The starting design is a 126-residue nanobody directed against an anti-sigma factor antagonist from an Acidobacteriota bacterium.

Target sequence: MSLSIEIRQIEVVVVLELAGRLSVLEPEVKQIARRLIERGARFFIINLANVSYLDNFGLGQLCWIYTVVRNRGGDMKLLKPTPRIKQLLNITKLDTVFESCDREADAIASMPVVRTSVSV

Starting design: QVQLQESGGGLVMTGGSLRLSCAVSGRTFSIQLIAWFRQAPGKEREFVSGMRWDGGVRYSADSVKDRFTISRDKTKNTVYLQMNSLKPEDTAVYYCAADLDDEIDLFNPNGGFDYWGQGTQVTVSS

The two are predicted to dock like this:
């Protein structure tokens, strides 16, 4: 197994903690997210701190999750992308699509559901 | 058709460690998901940690993050819960549970498991 996945829930936010290779050989992240979304998940944090390898298939899985949850009024954020992953996001222009955070607390606080009230 | 037997509970001091075991027998080839739950006196049973039977995917309640680790001995049909840095609020009866579906419903985990053990008491004292 070249990818390990740990899943936590914090209120309405699902945190996927990935370790290893997010690649063509590891389709599990999309499948897990699909099942969670079917059961009501709408807000995802994808922790990339321990992702050692990410290819275009892995990016495609992240794009799928983002698109699906945004279409359903949710959101997806990246947490602790490595310098290598930040470079890949920049080259692919996905850094203009995905929001990245360095701290889990910041990613949670920035979710739309947490910020439901706005000064008039 | 699937039987679960927990062991390893007991009395431990705050900050201590315990390792719970769950022996799994019967039609084990049909199991896809295994998890630990706990129930404190006067509270609802709550999800603690789970994993897919074939490994690679784990689930954790936020309250036990970085303290509890679920694992499986692939040469035995035995699942473990390593509990570290124990706190008095971890005092509960701990249950092993198994399911034929490979995905836990994190928003309603109690309703998603077909097979349950009898439980083992863990008491964390000051």

Residues are numbered sequentially along each chain, without an antibody numbering scheme. All structures and binding effects described here are computed, and however plausible, none has been measured.

The binder's CDR2 and the framework just after it run alongside a target strand, with Gly56, Arg58 and Ser60 hydrogen-bonding backbone to backbone with the target's Ile5 and Ile7. CDR3 lies against a target helix, where the binder's Asp101 and Asp102 meet the positive charges of Arg35 and Arg39. Further along CDR3, Leu106 and Phe107 rest against the target's Gln9. This design is the first baseline, and each variant is made from and compared with the baseline of the moment.

## Variant 1: position 57

There is reason to expect that editing Val57 to Ile makes binding much weaker. This CDR2 valine nestles among the target's Ile5, Ile7 and Ile32, and the variant has no reliable bound arrangement. Isoleucine keeps the hydrophobic character and adds only a methylene group, so the old contacts do not readily explain so large a loss.

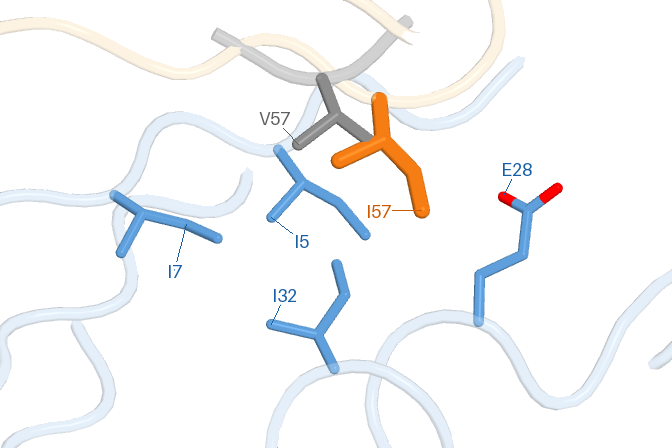
Val57 to Ile near the target's Ile5, Ile7 and Ile32, with the old side chain gray, the new one orange and target residues blue. Dashes in these pictures mark polar contacts in a single prediction; some don't hold up in repeat predictions, and the text doesn't count them.

## Variant 2: positions 52 and 59

The variant combining Arg52 to Lys and Tyr59 to Lys probably binds far worse. In the baseline's CDR2, Arg52 forms a salt bridge with the target's Glu28, and Tyr59 covers the target's Ile7. Lysine keeps the first charge with less reach, but replaces an aromatic ring with a charge beside a hydrophobic residue. Either edit could account for the failure to place the binder with confidence.

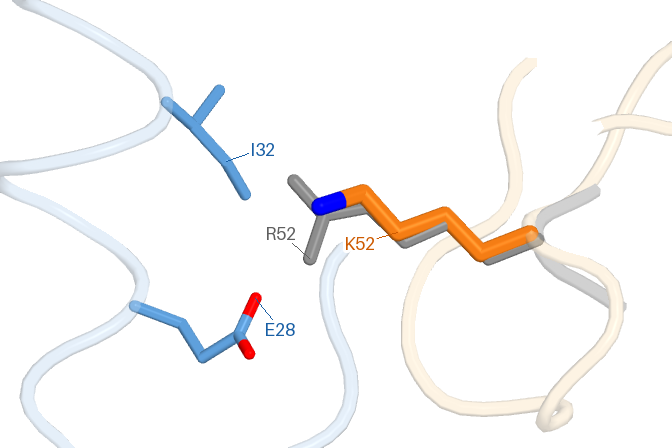
Arg52 to Lys, laid onto the baseline pose, with the target's Glu28 and Ile32.

## Variant 3: positions 103 and 112

Glu103 to Asp with Gly112 to Asn, both in CDR3, is expected to lower affinity sharply. Glu103 lies against the target's Arg35 and Arg39, while Gly112 has no lasting contact with the target. No dependable complex emerges. Losing a flexible glycine might disturb the loop, but that effect cannot be separated from shortening the acid.

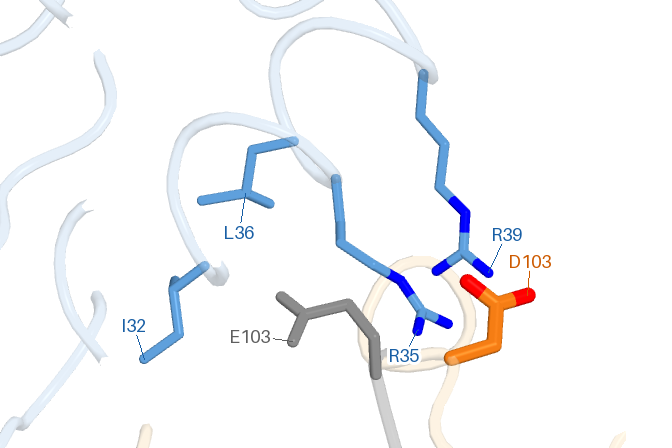
Glu103 to Asp, laid onto the baseline pose, with the target's Arg35 and Arg39.

## Variant 4: positions 55 and 56

Gly55 to Asn and Gly56 to Pro are predicted to make the binder bind much worse. Gly55 makes no consistent contact, but the backbone of Gly56 hydrogen-bonds to the target's Ile5. Proline lacks an amide hydrogen and restricts the backbone, so it may be incompatible with this strand pairing, although the asparagine could also distort CDR2. The binder's position becomes uncertain.

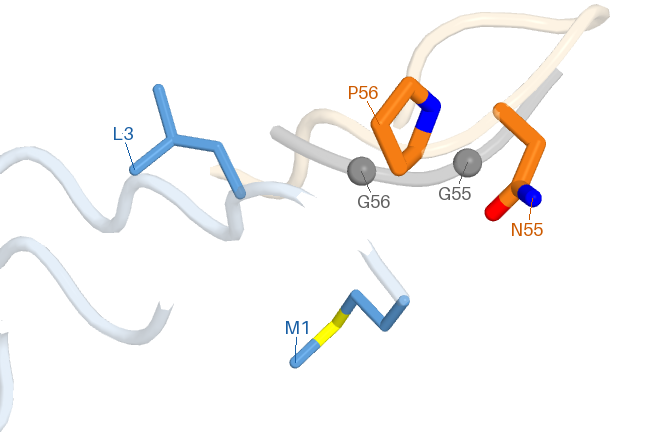
Gly56 to Pro and Gly55 to Asn, with the target's Met1 and Leu3.

## Variant 5: positions 52 and 106

Following Arg52 to Tyr and Leu106 to Gln, the modelled complex shows severely impaired binding. Tyrosine cannot maintain the salt bridge to the target's Glu28, and glutamine puts a polar amide where the CDR3 leucine meets the target's Gln9 and Leu36. Both losses may contribute to the absence of a well-defined complex.

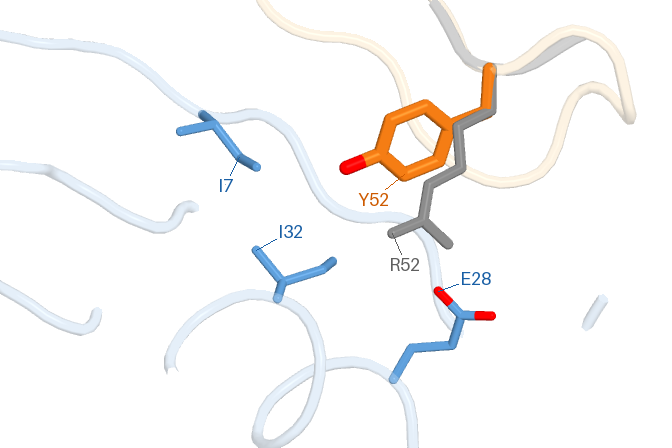
Arg52 to Tyr, laid onto the baseline pose, with the target's Ile7, Glu28 and Ile32.

## Variant 6: positions 59 and 102

The variant with Tyr59 to Leu and Asp102 to Glu shows much poorer predicted binding. Leucine offers the target's Ile7 a smaller surface than the tyrosine ring, and glutamate extends the acid that pairs with the target's Arg35. No convincing pose remains, which suggests that shape matters at one or both sites even when the general chemistry is kept.

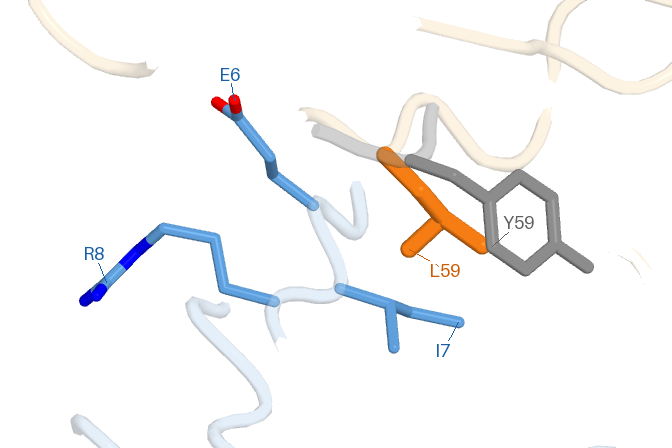
Tyr59 to Leu, laid onto the baseline pose, with the target's Glu6, Ile7 and Arg8.

## Variant 7: position 106

There is reason to expect that Leu106 to Lys greatly weakens binding. The leucine sits against the target's Gln9 and Leu36, and the lysine variant cannot be placed reliably. This single edit isolates the position: a positive charge probably suits neither the hydrophobic Leu36 nor the target's nearby Arg39.

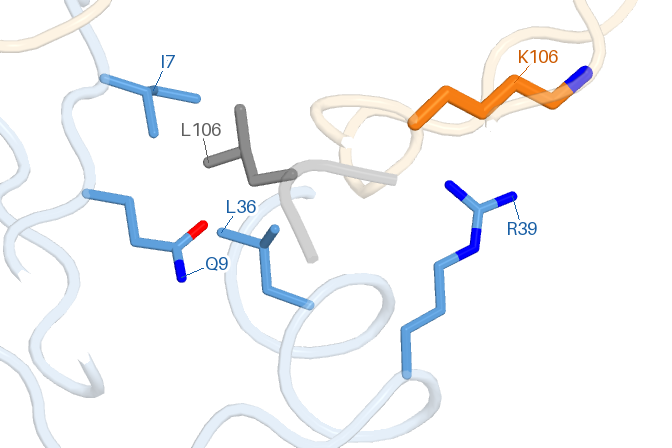
Leu106 to Lys, laid onto the baseline pose, with the target's Gln9, Leu36 and Arg39.

## Variant 8: positions 59 and 107

The variant carrying Tyr59 to Ile and Phe107 to Asn probably binds far worse. It gives up the CDR2 ring that covers the target's Ile7 and the CDR3 ring that leans on the target's Gln9 and Ala41. Smaller replacements, one of them polar, would bury less surface, which may be why the binder has no clear position.

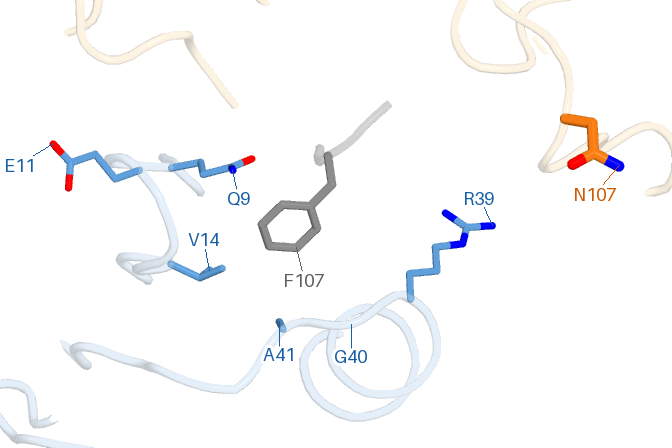
Phe107 to Asn, laid onto the baseline pose, with the target's Gln9, Val14 and Ala41.

## Variant 9: positions 56 and 107

Gly56 to Asp with Phe107 to Ala is expected to lower affinity greatly, and yields no trustworthy pose. Alanine removes the ring contacting the target's Gln9 and Ala41. Aspartate could in principle keep the backbone bond to the target's Ile5, but it brings negative charge toward the target's Glu26 and Glu28. Their separate effects are unknown.

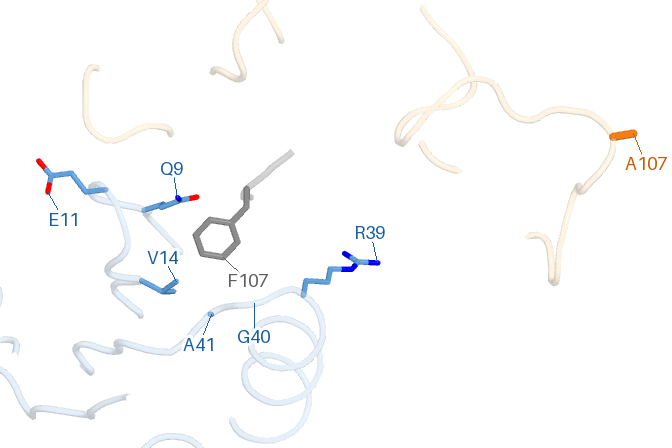
Phe107 to Ala, laid onto the baseline pose, with the target's Gln9, Val14 and Ala41.

## Variant 10: positions 56 and 57

Gly56 to Arg and Val57 to Ile are predicted to make the binder bind better. Arg56 retains the backbone hydrogen bond to the target's Ile5 and adds salt bridges with the target's Glu26 and Glu28. Ile57 contacts the target's Ile32, where valine also reached Ile5 and Ile7. Since isoleucine alone fares badly in variant 1, the gain probably comes from the arginine, either through its charge pairing or by helping to accommodate its neighbour. Both edits enter the baseline.

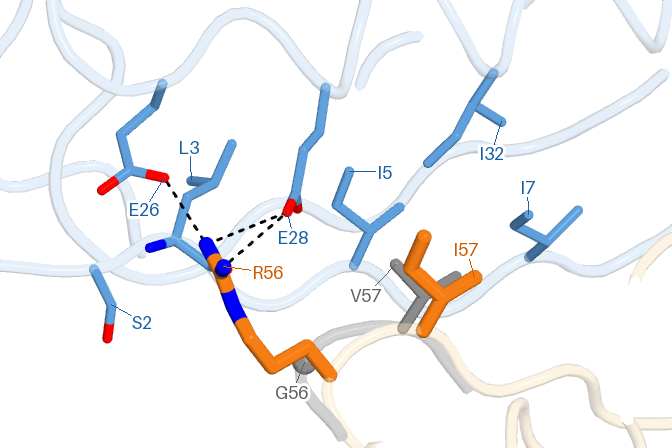
Gly56 to Arg and Val57 to Ile, with the target's Ile5, Glu26, Glu28 and Ile32.

## Variant 11: positions 105 and 106

Following Asp105 to Asn and Leu106 to Arg, the modelled complex shows heavily impaired binding and no settled geometry. In the new baseline, Asp105 only grazes the target's Arg39, and Leu106 rests on the target's Leu36. The edits remove an acid and add a base beside a positively charged helix, plausibly repeating the mismatch seen with lysine at 106.

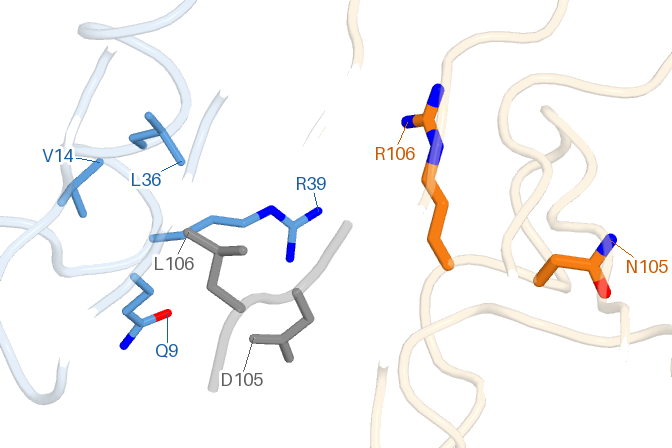
Leu106 to Arg and Asp105 to Asn, laid onto the baseline pose, with the target's Leu36 and Arg39.

## Variant 12: positions 52 and 56

The variant with Arg52 to Leu and Arg56 to Gly shows much poorer predicted binding. The binder's Arg52 now lies near the like charge of the target's Arg35, so leucine might relieve some repulsion. However, glycine forfeits the salt bridges to the target's Glu26 and Glu28 and recreates the Gly56 and Ile57 combination of variant 1. That may be enough to explain the lack of a reliable pose.

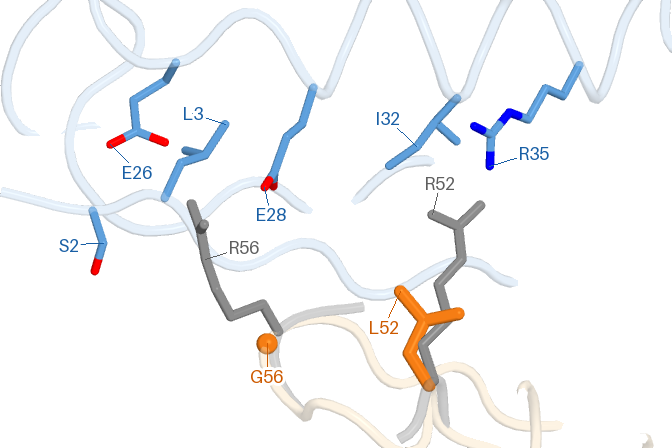
Arg56 to Gly and Arg52 to Leu, laid onto the baseline pose, with the target's Glu26, Glu28 and Arg35.

## Variant 13: positions 57 and 58

There is reason to expect that Ile57 to Gly with Arg58 to Asn makes binding far weaker. Glycine leaves no side chain to meet the target's Ile32, and asparagine cannot form the salt bridge to the target's Glu6. Glycine may also loosen the strand through which residue 58 pairs with the target's Ile5 and Ile7. The complex becomes ill defined.

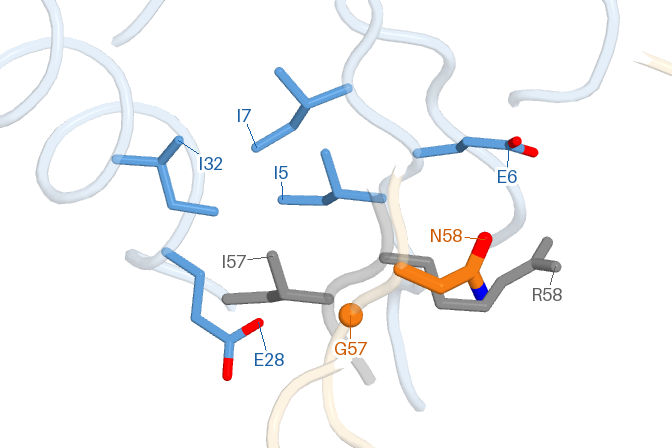
Arg58 to Asn and Ile57 to Gly, laid onto the baseline pose, with the target's Glu6, Ile7 and Ile32.

## Variant 14: positions 103 and 106

The variant combining Glu103 to Gln and Leu106 to Ile probably binds about as well as the baseline. Gln103 trades salt bridges with the target's Arg35 and Arg39 for a backbone hydrogen bond to Arg39, and Ile106 loses the contact with the target's Leu36. Elsewhere, the binder's Ile57 and Phe107 gain contact with the target's Ile7, and its Asp102 gains a backbone hydrogen bond to Arg35. These additions may offset the losses. Neither edit is carried forward.

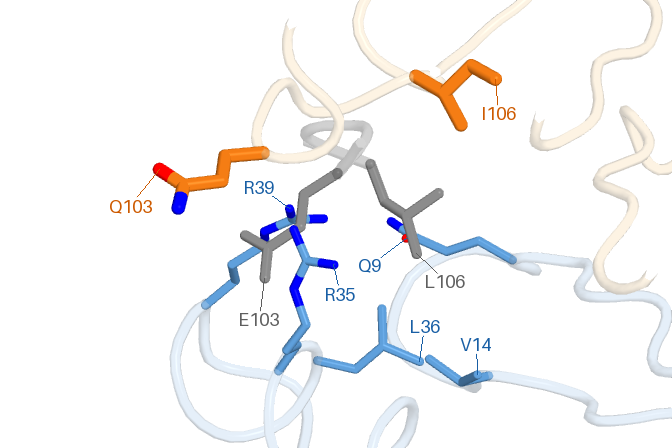
Glu103 to Gln and Leu106 to Ile, with the target's Arg35, Leu36 and Arg39.

## Variant 15: positions 57 and 106

Ile57 to Phe with Leu106 to Ile is expected to lower affinity steeply, leaving no credible pose. The baseline residues meet the target's Ile32 and Leu36, respectively. Because Ile106 is tolerated in variant 14, albeit with a different partner, suspicion falls on the phenylalanine, which may be too bulky for the space between the target's strand and helix.

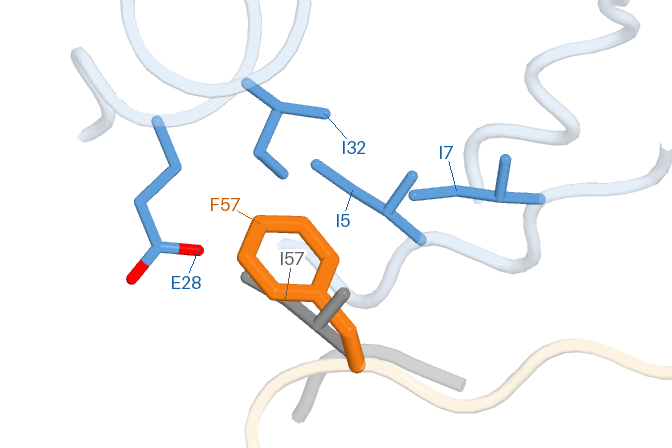
Ile57 to Phe, laid onto the baseline pose, with the target's Ile5, Ile7 and Ile32.

## Variant 16: positions 58 and 106

Arg58 to Ala and Leu106 to Ile are predicted to make the binder bind much worse, again without a secure placement. Alanine could still make backbone bonds to the target's Ile5 and Ile7, but cannot pair with its Glu6. Alongside variant 13, this suggests that the arginine side chain matters, although disturbed packing at the target's Leu36 may contribute.

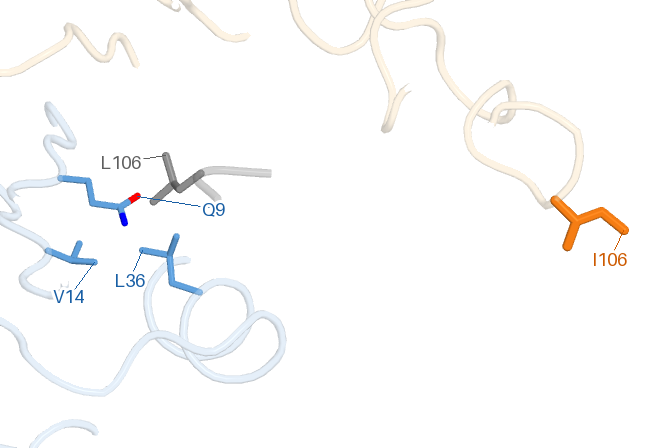
Leu106 to Ile, laid onto the baseline pose, with the target's Gln9, Val14 and Leu36.

## Variant 17: position 104

Following Ile104 to Leu in CDR3, the modelled complex shows improved binding. The isoleucine only brushes the target's Arg39, and the leucine has no persistent contact with the target. The benefit therefore seems indirect: the binder's Leu106 now also reaches the target's Ile7 and Val14, perhaps because removing a branch near the backbone lets the loop settle differently. Leu104 joins the baseline.

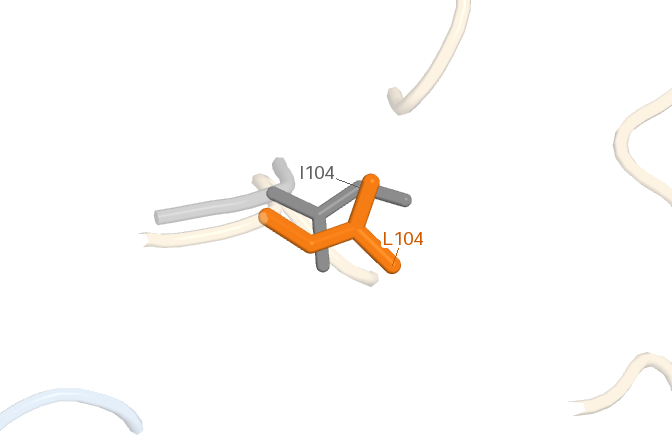
Ile104 to Leu, with no target residue close enough to be drawn.

## Variant 18: positions 103 and 111

The variant with Glu103 to Asp and Gly111 to Glu shows better predicted binding. Like the glutamate, Asp103 lies against the target's Arg35 and forms a salt bridge with its Arg39. Residue 111 in CDR3 makes no regular contact before or after, and the binder's Leu106 loses touch with the target's Ile7, so the contacts do not explain the gain. Aspartate at 103 is evidently acceptable here, which suggests that variant 3 suffers from Asn112 or from its different background. Both edits are kept.

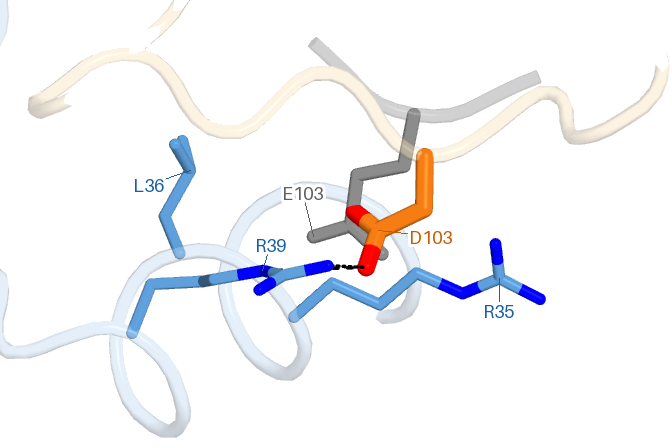
Glu103 to Asp, with the target's Arg35, Leu36 and Arg39.

## The resulting design and the target's preferences

Variant 18 is the best design overall, with a confidently modelled interface and far better predicted binding than the start. It carries Gly56 to Arg, Val57 to Ile, Glu103 to Asp, Ile104 to Leu and Gly111 to Glu.

Final design: QVQLQESGGGLVMTGGSLRLSCAVSGRTFSIQLIAWFRQAPGKEREFVSGMRWDGRIRYSADSVKDRFTISRDKTKNTVYLQMNSLKPEDTAVYYCAADLDDDLDLFNPNEGFDYWGQGTQVTVSS

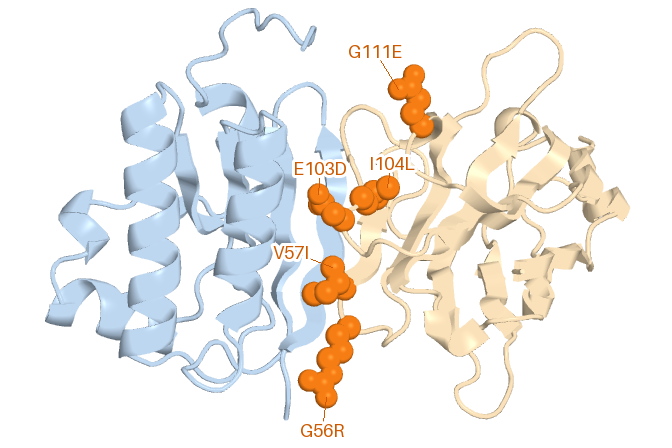
The whole final complex, with the target pale blue, the binder pale orange and side chains that differ from the start as orange spheres.

The predictions favor a binder that pairs with the target's strand at Ile5 and Ile7 through the backbones of residues 56, 58 and 60. They favor arginine at 56 and 58, facing the target's Glu26 and Glu6. Between these, position 57 suits a modest aliphatic side chain against the target's Ile5 and Ile32, with isoleucine succeeding only alongside Arg56. The binder's Arg52 and Tyr59 are best retained, although neither is tested alone.

In CDR3, the predictions favor acids at 102, 103 and 105 facing the target's Arg35 and Arg39, though glutamine at 103 is tolerated in one combination. Beside them, they favor leucine at 106 against the target's Val14 and Leu36, phenylalanine at 107 against its Gln9 and Ala41, and leucine at 104 as probable support for the loop.

The clearest thing to avoid is positive charge at 106. On the weaker evidence of paired edits, the predictions also disfavor proline or an acid at 56, glycine or a bulky ring at 57, loss of the arginine at 58, and loss of the aromatic rings at 59 and 107.